The starting design is a 91-residue minibinder that lays its beta strands against a bacterial enzyme, 6-carboxy-5,6,7,8-tetrahydropterin synthase. Nothing here has been assayed: every structure and every effect on binding is a model's prediction.

Target sequence: MPYRIAKTLTIESGHLLTKHRGRCRFPHGHSRTVEVVIAADQLDANDMVCDFKALKHALNEFLDRWDHAFCLNTADPQFAFFQQTYAERVIPFVATDPTSEVMARTIFDTLQRTLQEQAQDPTREYPIPTGVRLERVRVTETATSWAEYSA

Starting binder sequence: GLREELRRLEEELREAAKKIVEKIGKPIMIFIRLSDLSASLKKPPLSEEEAKRLAEIANRIREVRRAMGLDYSAFYIFKFGDLKIIIFIPE

In silico complex, binder last:
């Protein structure tokens, strides 16, 4: 049985779903909780999976941009308008709708790369042990609904 | 009734938004978090007074919308010349 730790962050996220036939086709926002779970089969020299600050810093390297930002499919007819007007506050989702499922996978793929890269740099203030793996990412839609991606 | 009250509140929101976007001087997005004003102060950075005023108006809008059966988030785009502001109000 592996050892696991989890970290939760909250983002204020706007989006619309270009392909949706109902109300989600119009801009709207969510207070979303992002939970990530990492695991290791063995603890490090400090008896940890990794330091919680290491996980927090890895998440913050990209999720800070997603906080108070608007996620939009690059194929949406209004994409150029939003990007030109609001610049870095628009988070492009290349030819895909920013559903909770797609957001969970995007966060998973990005965090996995970030953890792998950081694990190769032992000079970091909070190093990532090489045996750490990302198990799953969960993104809430509402207080009672969520989507999860694992690989 | 409720529709007239909503229109009045939306005009209050528009006036508060105008002051904010004119002070900042560029297009902005504001995400109002009714349960935690400190989160609402982050992007763009609003004064406590501005954040409280927006949250007060937004909470009243949400209440009126709920009474009208509109139980989903609202968003408003206001334009003042070249300045544009989007305000998201949560469910």

On the binder's first strand, Phe31 rests against target Glu12, Ser13, Gly14, His68 and Ala69, and Arg33 forms a salt bridge with that glutamate. On the fourth strand, Phe88 meets target Pro27, His28 and Phe70. Binder Pro27, Met29, Lys84 and Ile86 share a helical patch of the target made of Phe81, Phe82, Thr85 and Tyr86, while binder Lys42 and Lys43 reach from a loop to target Asp67 and Asp64. Each mutant is built on, and compared with, the best design so far, called the incumbent.

Problem: In which direction does Phe31 to Met, on the binder's first strand, shift affinity for the target?

Solution: Downward; affinity likely drops. The phenyl ring lies against target Glu12 to Gly14, His68 and Ala69, whereas the methionine mutant cannot be placed reliably. A flexible chain may be a poor substitute for that broad, rigid face.

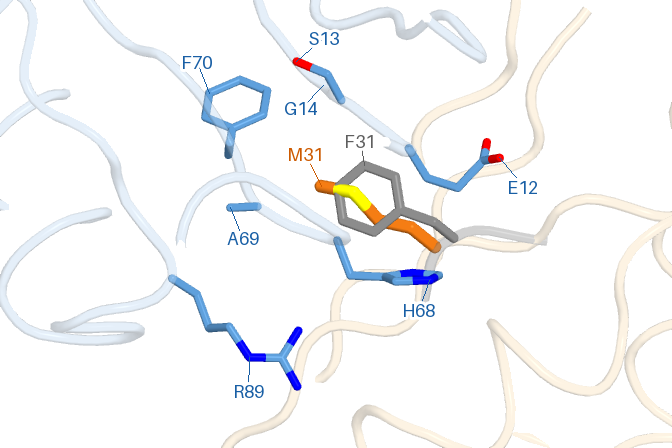
Binder Phe31 to Met, with the old side chain in gray, the new one in orange, and target residues including Glu12, His68 and Ala69 in blue. These views use one predicted model apiece and draw its polar contacts as dashes; a bond that most other predictions lack is treated as absent in the text.

Problem: What verdict would you give Ala39 to Thr, on the binder's second strand?

Solution: Unfavourable; predicted binding goes down. Alanine makes a backbone hydrogen bond to target His68, and with threonine the binder's position becomes uncertain. Threonine has the same backbone groups, so the trouble may be the bulk of its branched side chain.

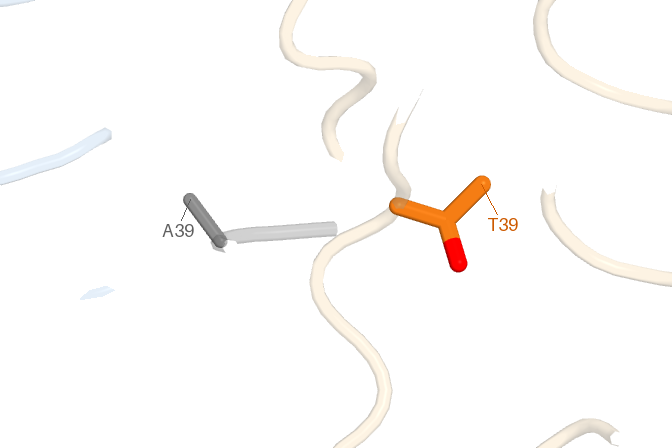
Binder Ala39 to Thr, laid onto the incumbent's pose, with no target residue near enough to draw.

Problem: What's the likely effect of Phe88 to Ala, on the binder's fourth strand?

Solution: Likely a loss in binding. A methyl group probably cannot span target Pro27, His28 and Phe70 as the ring does, and no dependable arrangement of the complex emerges.

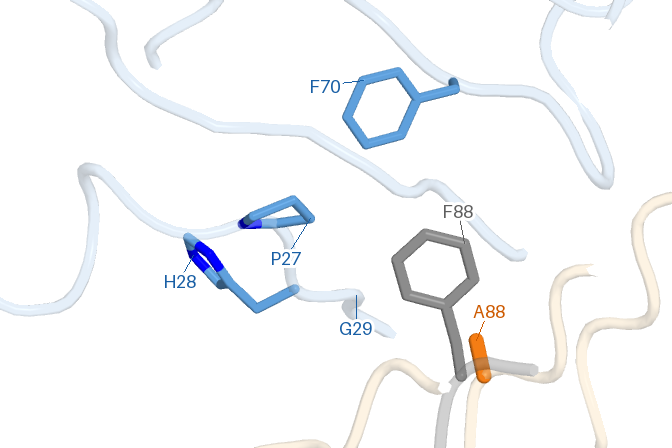
Binder Phe88 to Ala beside target Pro27, His28, Gly29 and Phe70.

Problem: Which way does affinity move when binder Phe88 goes to Trp?

Solution: Downward; it likely drops. Tryptophan offers target Pro27, His28 and Phe70 a larger aromatic surface, yet the mutant has no convincing placement. Since smaller and larger residues both lose, the site seems to select for shape.

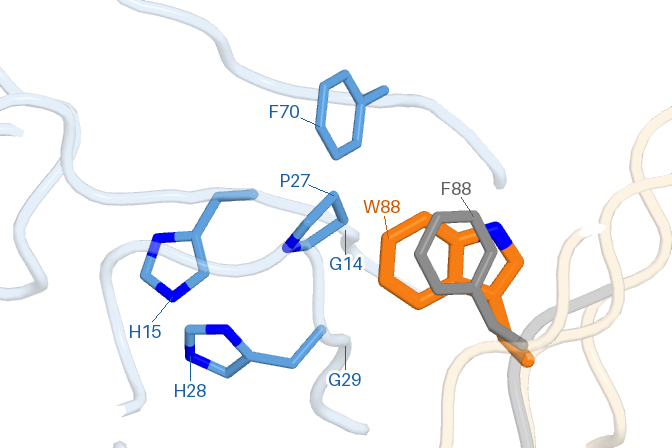
Binder Phe88 to Trp among target Gly14, His15, Pro27, His28, Gly29 and Phe70.

Problem: How would you judge binder Phe88 to Arg?

Solution: Strongly unfavourable; predicted binding falls a long way. The docking is too uncertain to assign new contacts. Burying a charge where the phenyl ring meets target Pro27 and Phe70 would plausibly be costly, because arginine must shed its water.

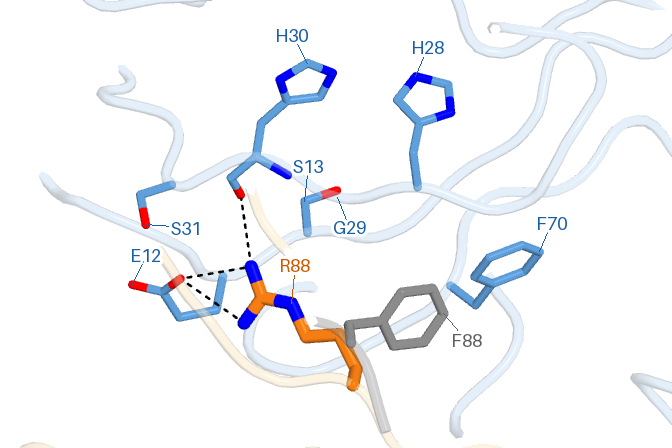
Binder Phe88 to Arg near target residues including Glu12, His28, His30 and Phe70.

Problem: What would you expect from binder Phe31 to Leu?

Solution: Likely a large loss in binding. Leucine is hydrophobic but branched, and the mutant finds no clear seat on the target. Together with the methionine result, this suggests that the surface around target Gly14 and His68 prefers a flat ring.

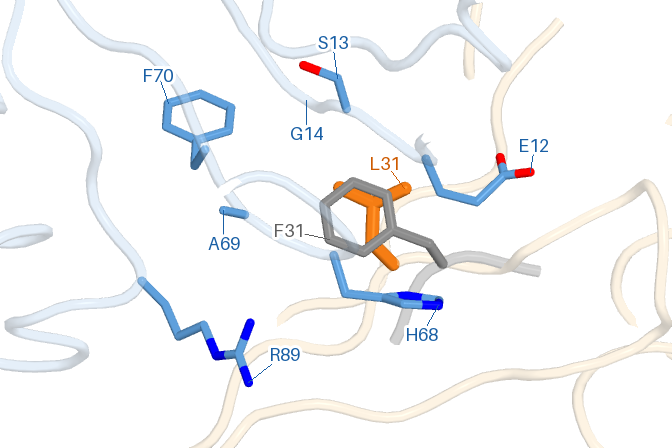
Binder Phe31 to Leu with target residues including Glu12, Gly14, His68 and Ala69.

Problem: In which direction does Lys84 to Thr, on the binder's fourth strand, shift affinity?

Solution: Neither; affinity is likely about unchanged. Lysine's packing against target Phe81 gives way to a backbone hydrogen bond to target Tyr86. Binder Lys43 also gains target Arg89, and binder Phe88 gains target Gly14 and Gly29. These additions bring no evident benefit, and the starting design remains the incumbent.

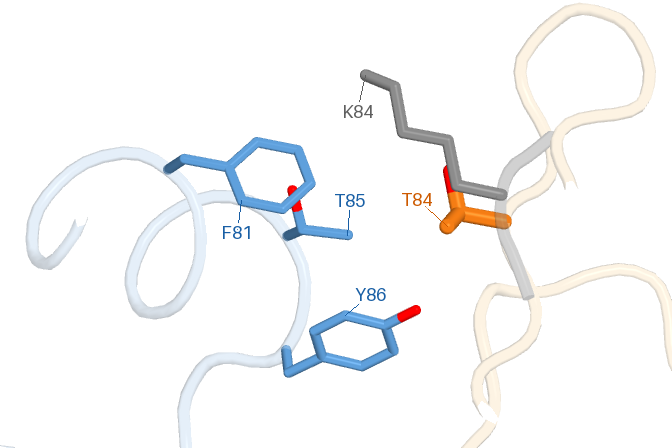
Binder Lys84 to Thr beside target Phe81, Thr85 and Tyr86.

Problem: What verdict would you give Pro90 to Tyr, further along the same binder strand?

Solution: Strongly favourable; predicted binding rises greatly. Proline has no lasting contact with the target, while tyrosine hydrogen-bonds to target Glu12 and lies along Gly29, His30 and Ser31. Binder Arg33 gives up its packing and salt bridge with target Glu12 to pack and hydrogen-bond with target Ser31, and binder Ala39 now touches the glutamate. The gain probably comes from covering more surface, though removing proline may also help the strand. Tyr90 is carried forward.

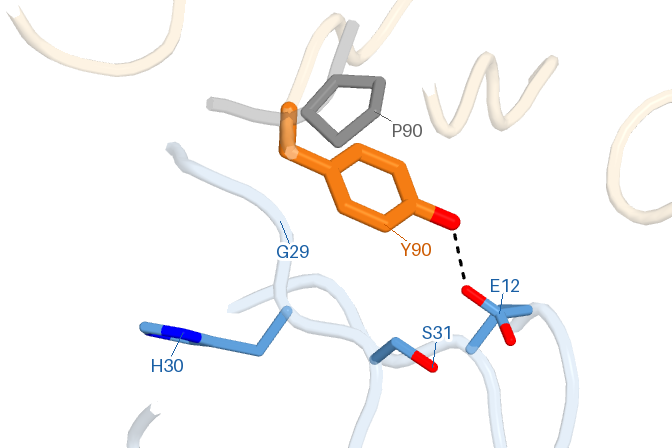
Binder Pro90 to Tyr with target Glu12, Gly29, His30 and Ser31.

Problem: What's the likely effect of Ile85 to Val, on the binder's fourth strand?

Solution: Likely no real change. Either residue only grazes target Tyr86, so trimming a carbon should matter little. Binder Ala39 and Lys42 lose backbone hydrogen bonds to target His68, and Ala39 leaves target Glu12, without apparent cost. Ile85 stays.

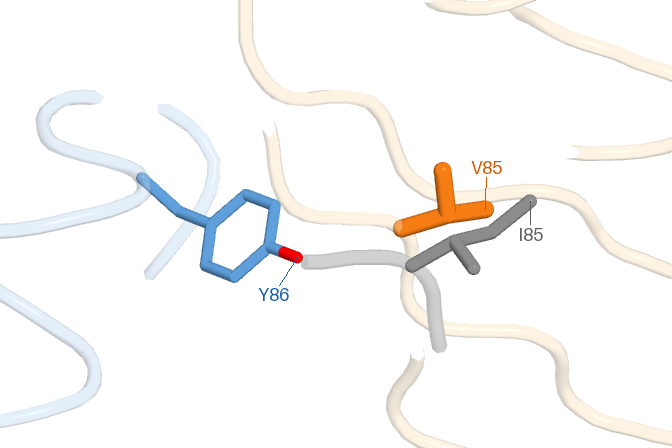
Binder Ile85 to Val near target Tyr86.

Problem: Which way does the neighbouring binder substitution, Ile86 to Met, shift affinity?

Solution: Upward; affinity likely rises. Methionine keeps isoleucine's contacts with target Phe82 and Tyr86 and extends to Phe70. Its longer, pliable chain and polarizable sulfur probably suit this cluster of aromatic rings. Met86 joins the incumbent.

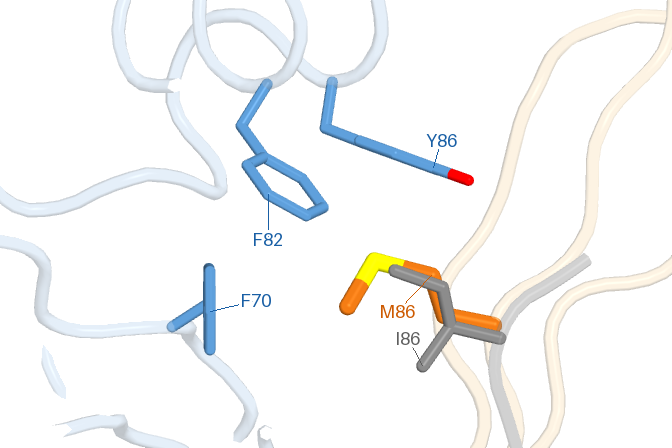
Binder Ile86 to Met among target Phe70, Phe82 and Tyr86.

Problem: How would you judge binder Tyr90 to His?

Solution: Unfavourable; modelled binding goes down. Histidine retains the hydrogen bond to target Glu12 and the packing along Gly29 to Ser31. It no longer packs against the glutamate, although binder Arg33 now does. The smaller, more polar ring may cover this surface less well, so Tyr90 stays.

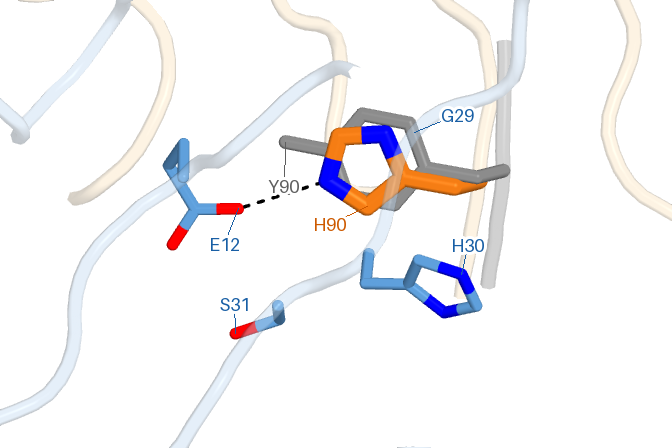
Binder Tyr90 to His beside target Glu12, Gly29, His30 and Ser31.

Problem: What's the likely effect of combining Pro27 to Ile and Lys43 to Ser, in binder loops, with Ala39 to Ser on the second strand?

Solution: Likely a large loss in binding. Ile27 keeps proline's contacts with target Thr85 and Tyr86. Ser39 only brushes target Glu12 and His68, losing the backbone hydrogen bond. Ser43 still touches target His68 and avoids lysine's like-charge approach to target Arg89, but forfeits the salt bridge to Asp67 and hydrogen bonds to the backbone of Asp64 and Asp67. Binder Lys84 also leaves target Phe81. The lost polar links are a plausible cause, but no single substitution can be blamed.

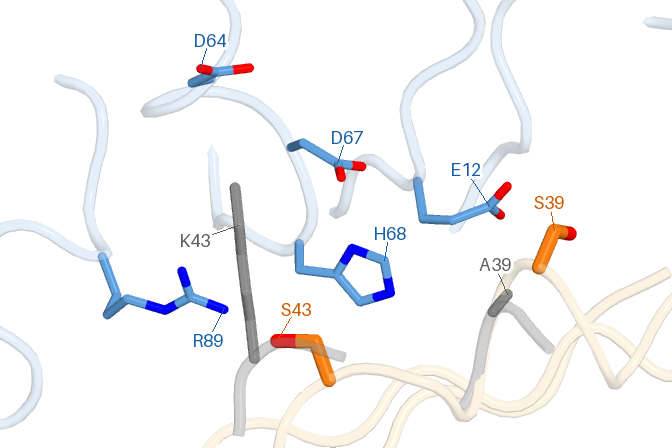
Binder Lys43 to Ser and Ala39 to Ser with target Glu12, Asp64, Asp67, His68 and Arg89.

Problem: In which direction does binder Lys84 to Arg shift affinity?

Solution: Neither; it likely stays about level. Both long, positive side chains rest against target Phe81 and Thr85, apparently doing the same job. Binder Met29 gains target Ala69, and binder Asp71 forms a salt bridge with target Arg23, but the incumbent stands.

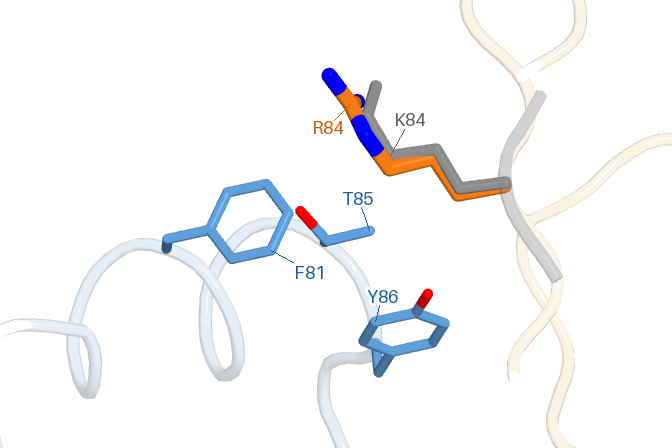
Binder Lys84 to Arg beside target Phe81, Thr85 and Tyr86.

Problem: What verdict would you give Leu41 to Ile in a binder loop, Ile77 to His on the third strand and Lys84 to Tyr on the fourth, made together?

Solution: Favourable; predicted binding goes up. Where Ile77 meets only target Phe82, His77 also reaches Phe81 and Tyr86 and hydrogen-bonds to the latter. Tyr84 adds target Tyr86 to lysine's contacts with Phe81 and Thr85. Ile41 skims target His68, where leucine has no steady partner.

Elsewhere, binder Met29 gains target Ala69, binder Ser40 hydrogen-bonds to target His68, and binder Arg33 trades target Ser31 for its Glu12 salt bridge, while binder Phe31 loses target Gly14. Setting rings against the aromatic helix may explain the gain, though the substitutions cannot be credited separately. All three are carried forward.

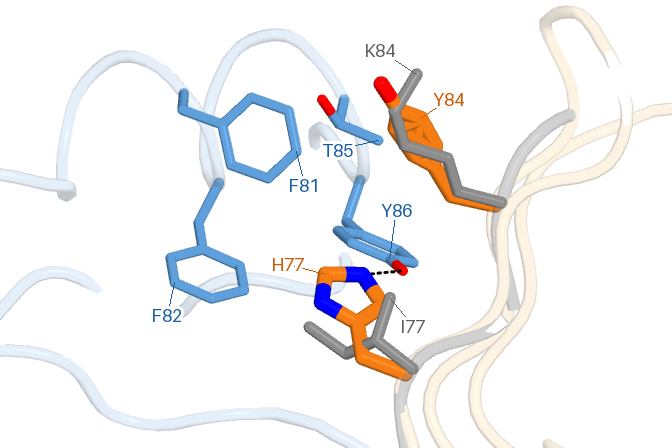
Binder Lys84 to Tyr and Ile77 to His with target Phe81, Phe82, Thr85 and Tyr86.

Problem: What would you expect from binder Ile85 to Trp?

Solution: Likely no real change. A glancing contact with target Tyr86 becomes a backbone hydrogen bond, but the large ring finds no packing on the target. As with valine, side-chain size seems to matter little here, and Ile85 is retained.

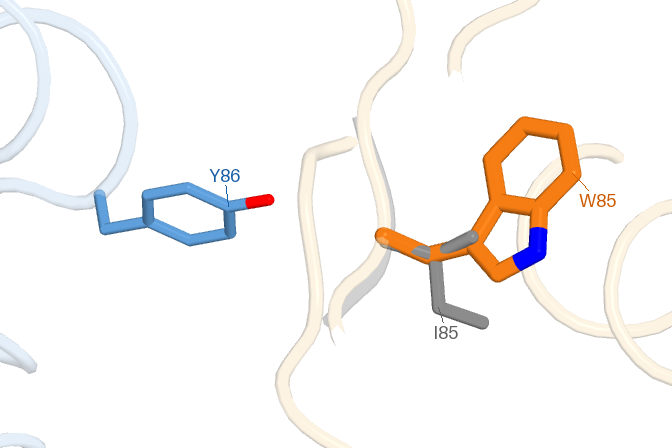
Binder Ile85 to Trp near target Tyr86.

Problem: Which way does Met29 to Trp, on the binder's first strand, shift affinity?

Solution: Sharply downward; affinity likely drops a great deal. Tryptophan keeps target Phe70, Tyr86 and Arg89 but exchanges Ala69 for Phe82. Binder Phe31 also loses target Ala69, and binder His77 stops packing against target Phe82 and Tyr86. New contacts, from binder Phe75 to target Phe26 and binder Met86 to target Pro27, do not compensate. The bulky ring probably crowds its neighbours, and Met29 stays.

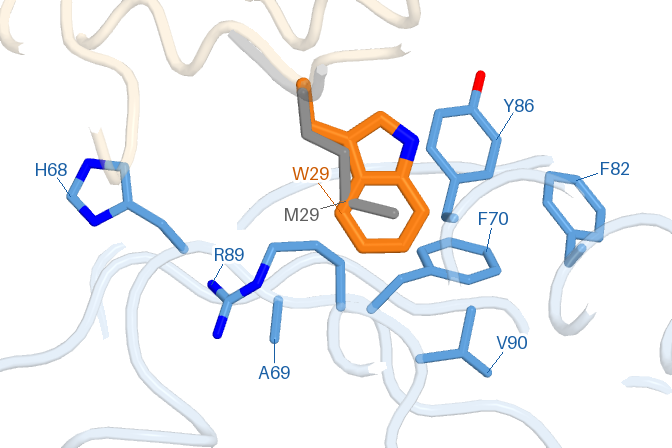
Binder Met29 to Trp among target residues including Ala69, Phe70, Phe82, Tyr86 and Arg89.

Problem: How would you judge Met29 to Ile, Met86 to Lys and Phe88 to His together, on the binder's first and fourth strands?

Solution: Strongly unfavourable; predicted binding falls steeply. In the incumbent, these residues all touch target Phe70, and the methionines also meet target Tyr86. The mutant yields no trustworthy complex. Adding branching, charge and polarity to this hydrophobic centre may disrupt it, but each substitution's share is unknown, and none is kept.

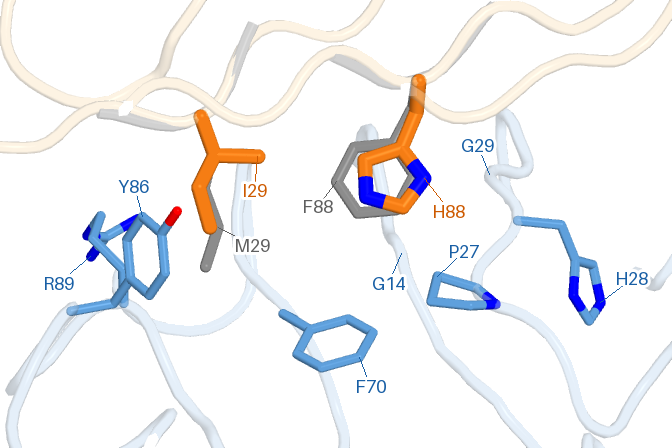
Binder Phe88 to His and Met29 to Ile, laid onto the incumbent's pose, with target residues including Pro27, His28, Phe70 and Tyr86.

The best design overall carries Leu41 to Ile, Ile77 to His, Lys84 to Tyr, Ile86 to Met and Pro90 to Tyr. It is predicted to bind far better than the start, and its interface is modelled with confidence.

Final binder sequence: GLREELRRLEEELREAAKKIVEKIGKPIMIFIRLSDLSASIKKPPLSEEEAKRLAEIANRIREVRRAMGLDYSAFYHFKFGDLYIMIFIYE

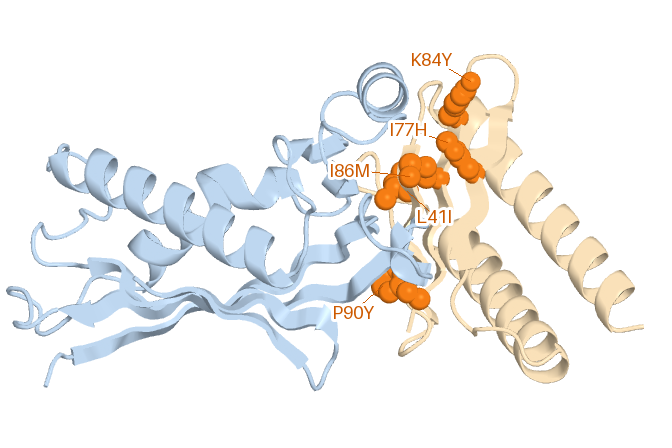
The whole final complex, with the target in pale blue, the binder in pale orange and the side chains that differ from the start as orange spheres.

Against this target, the predictions favour a sheet with a closely fitted hydrophobic centre. That means phenylalanine at binder position 31, against target His68 and Ala69, and at 88, against target Pro27, His28 and Phe70, with flexible methionines at 29 and 86 around target Phe70 and Tyr86. On one flank they favour tyrosine at binder position 90, which covers target Gly29 to Ser31 and hydrogen-bonds to Glu12. On the other, binder His77 and Tyr84, favoured as a set with Ile41, meet the aromatic helix. Polar links complete the modelled interface: binder Arg33 to target Glu12, binder Ser40 to target His68, binder Lys42 to target Asp64 and Asp67, and binder Asp71 to target Arg23.

The predictions argue against aliphatic replacements at binder position 31, resizing or charging 88, tryptophan at 29, histidine at 90 and threonine at 39. Less certainly, they warn against stripping polar links from the target's acidic patch. The substitutions tried at binder position 85 offer little either way.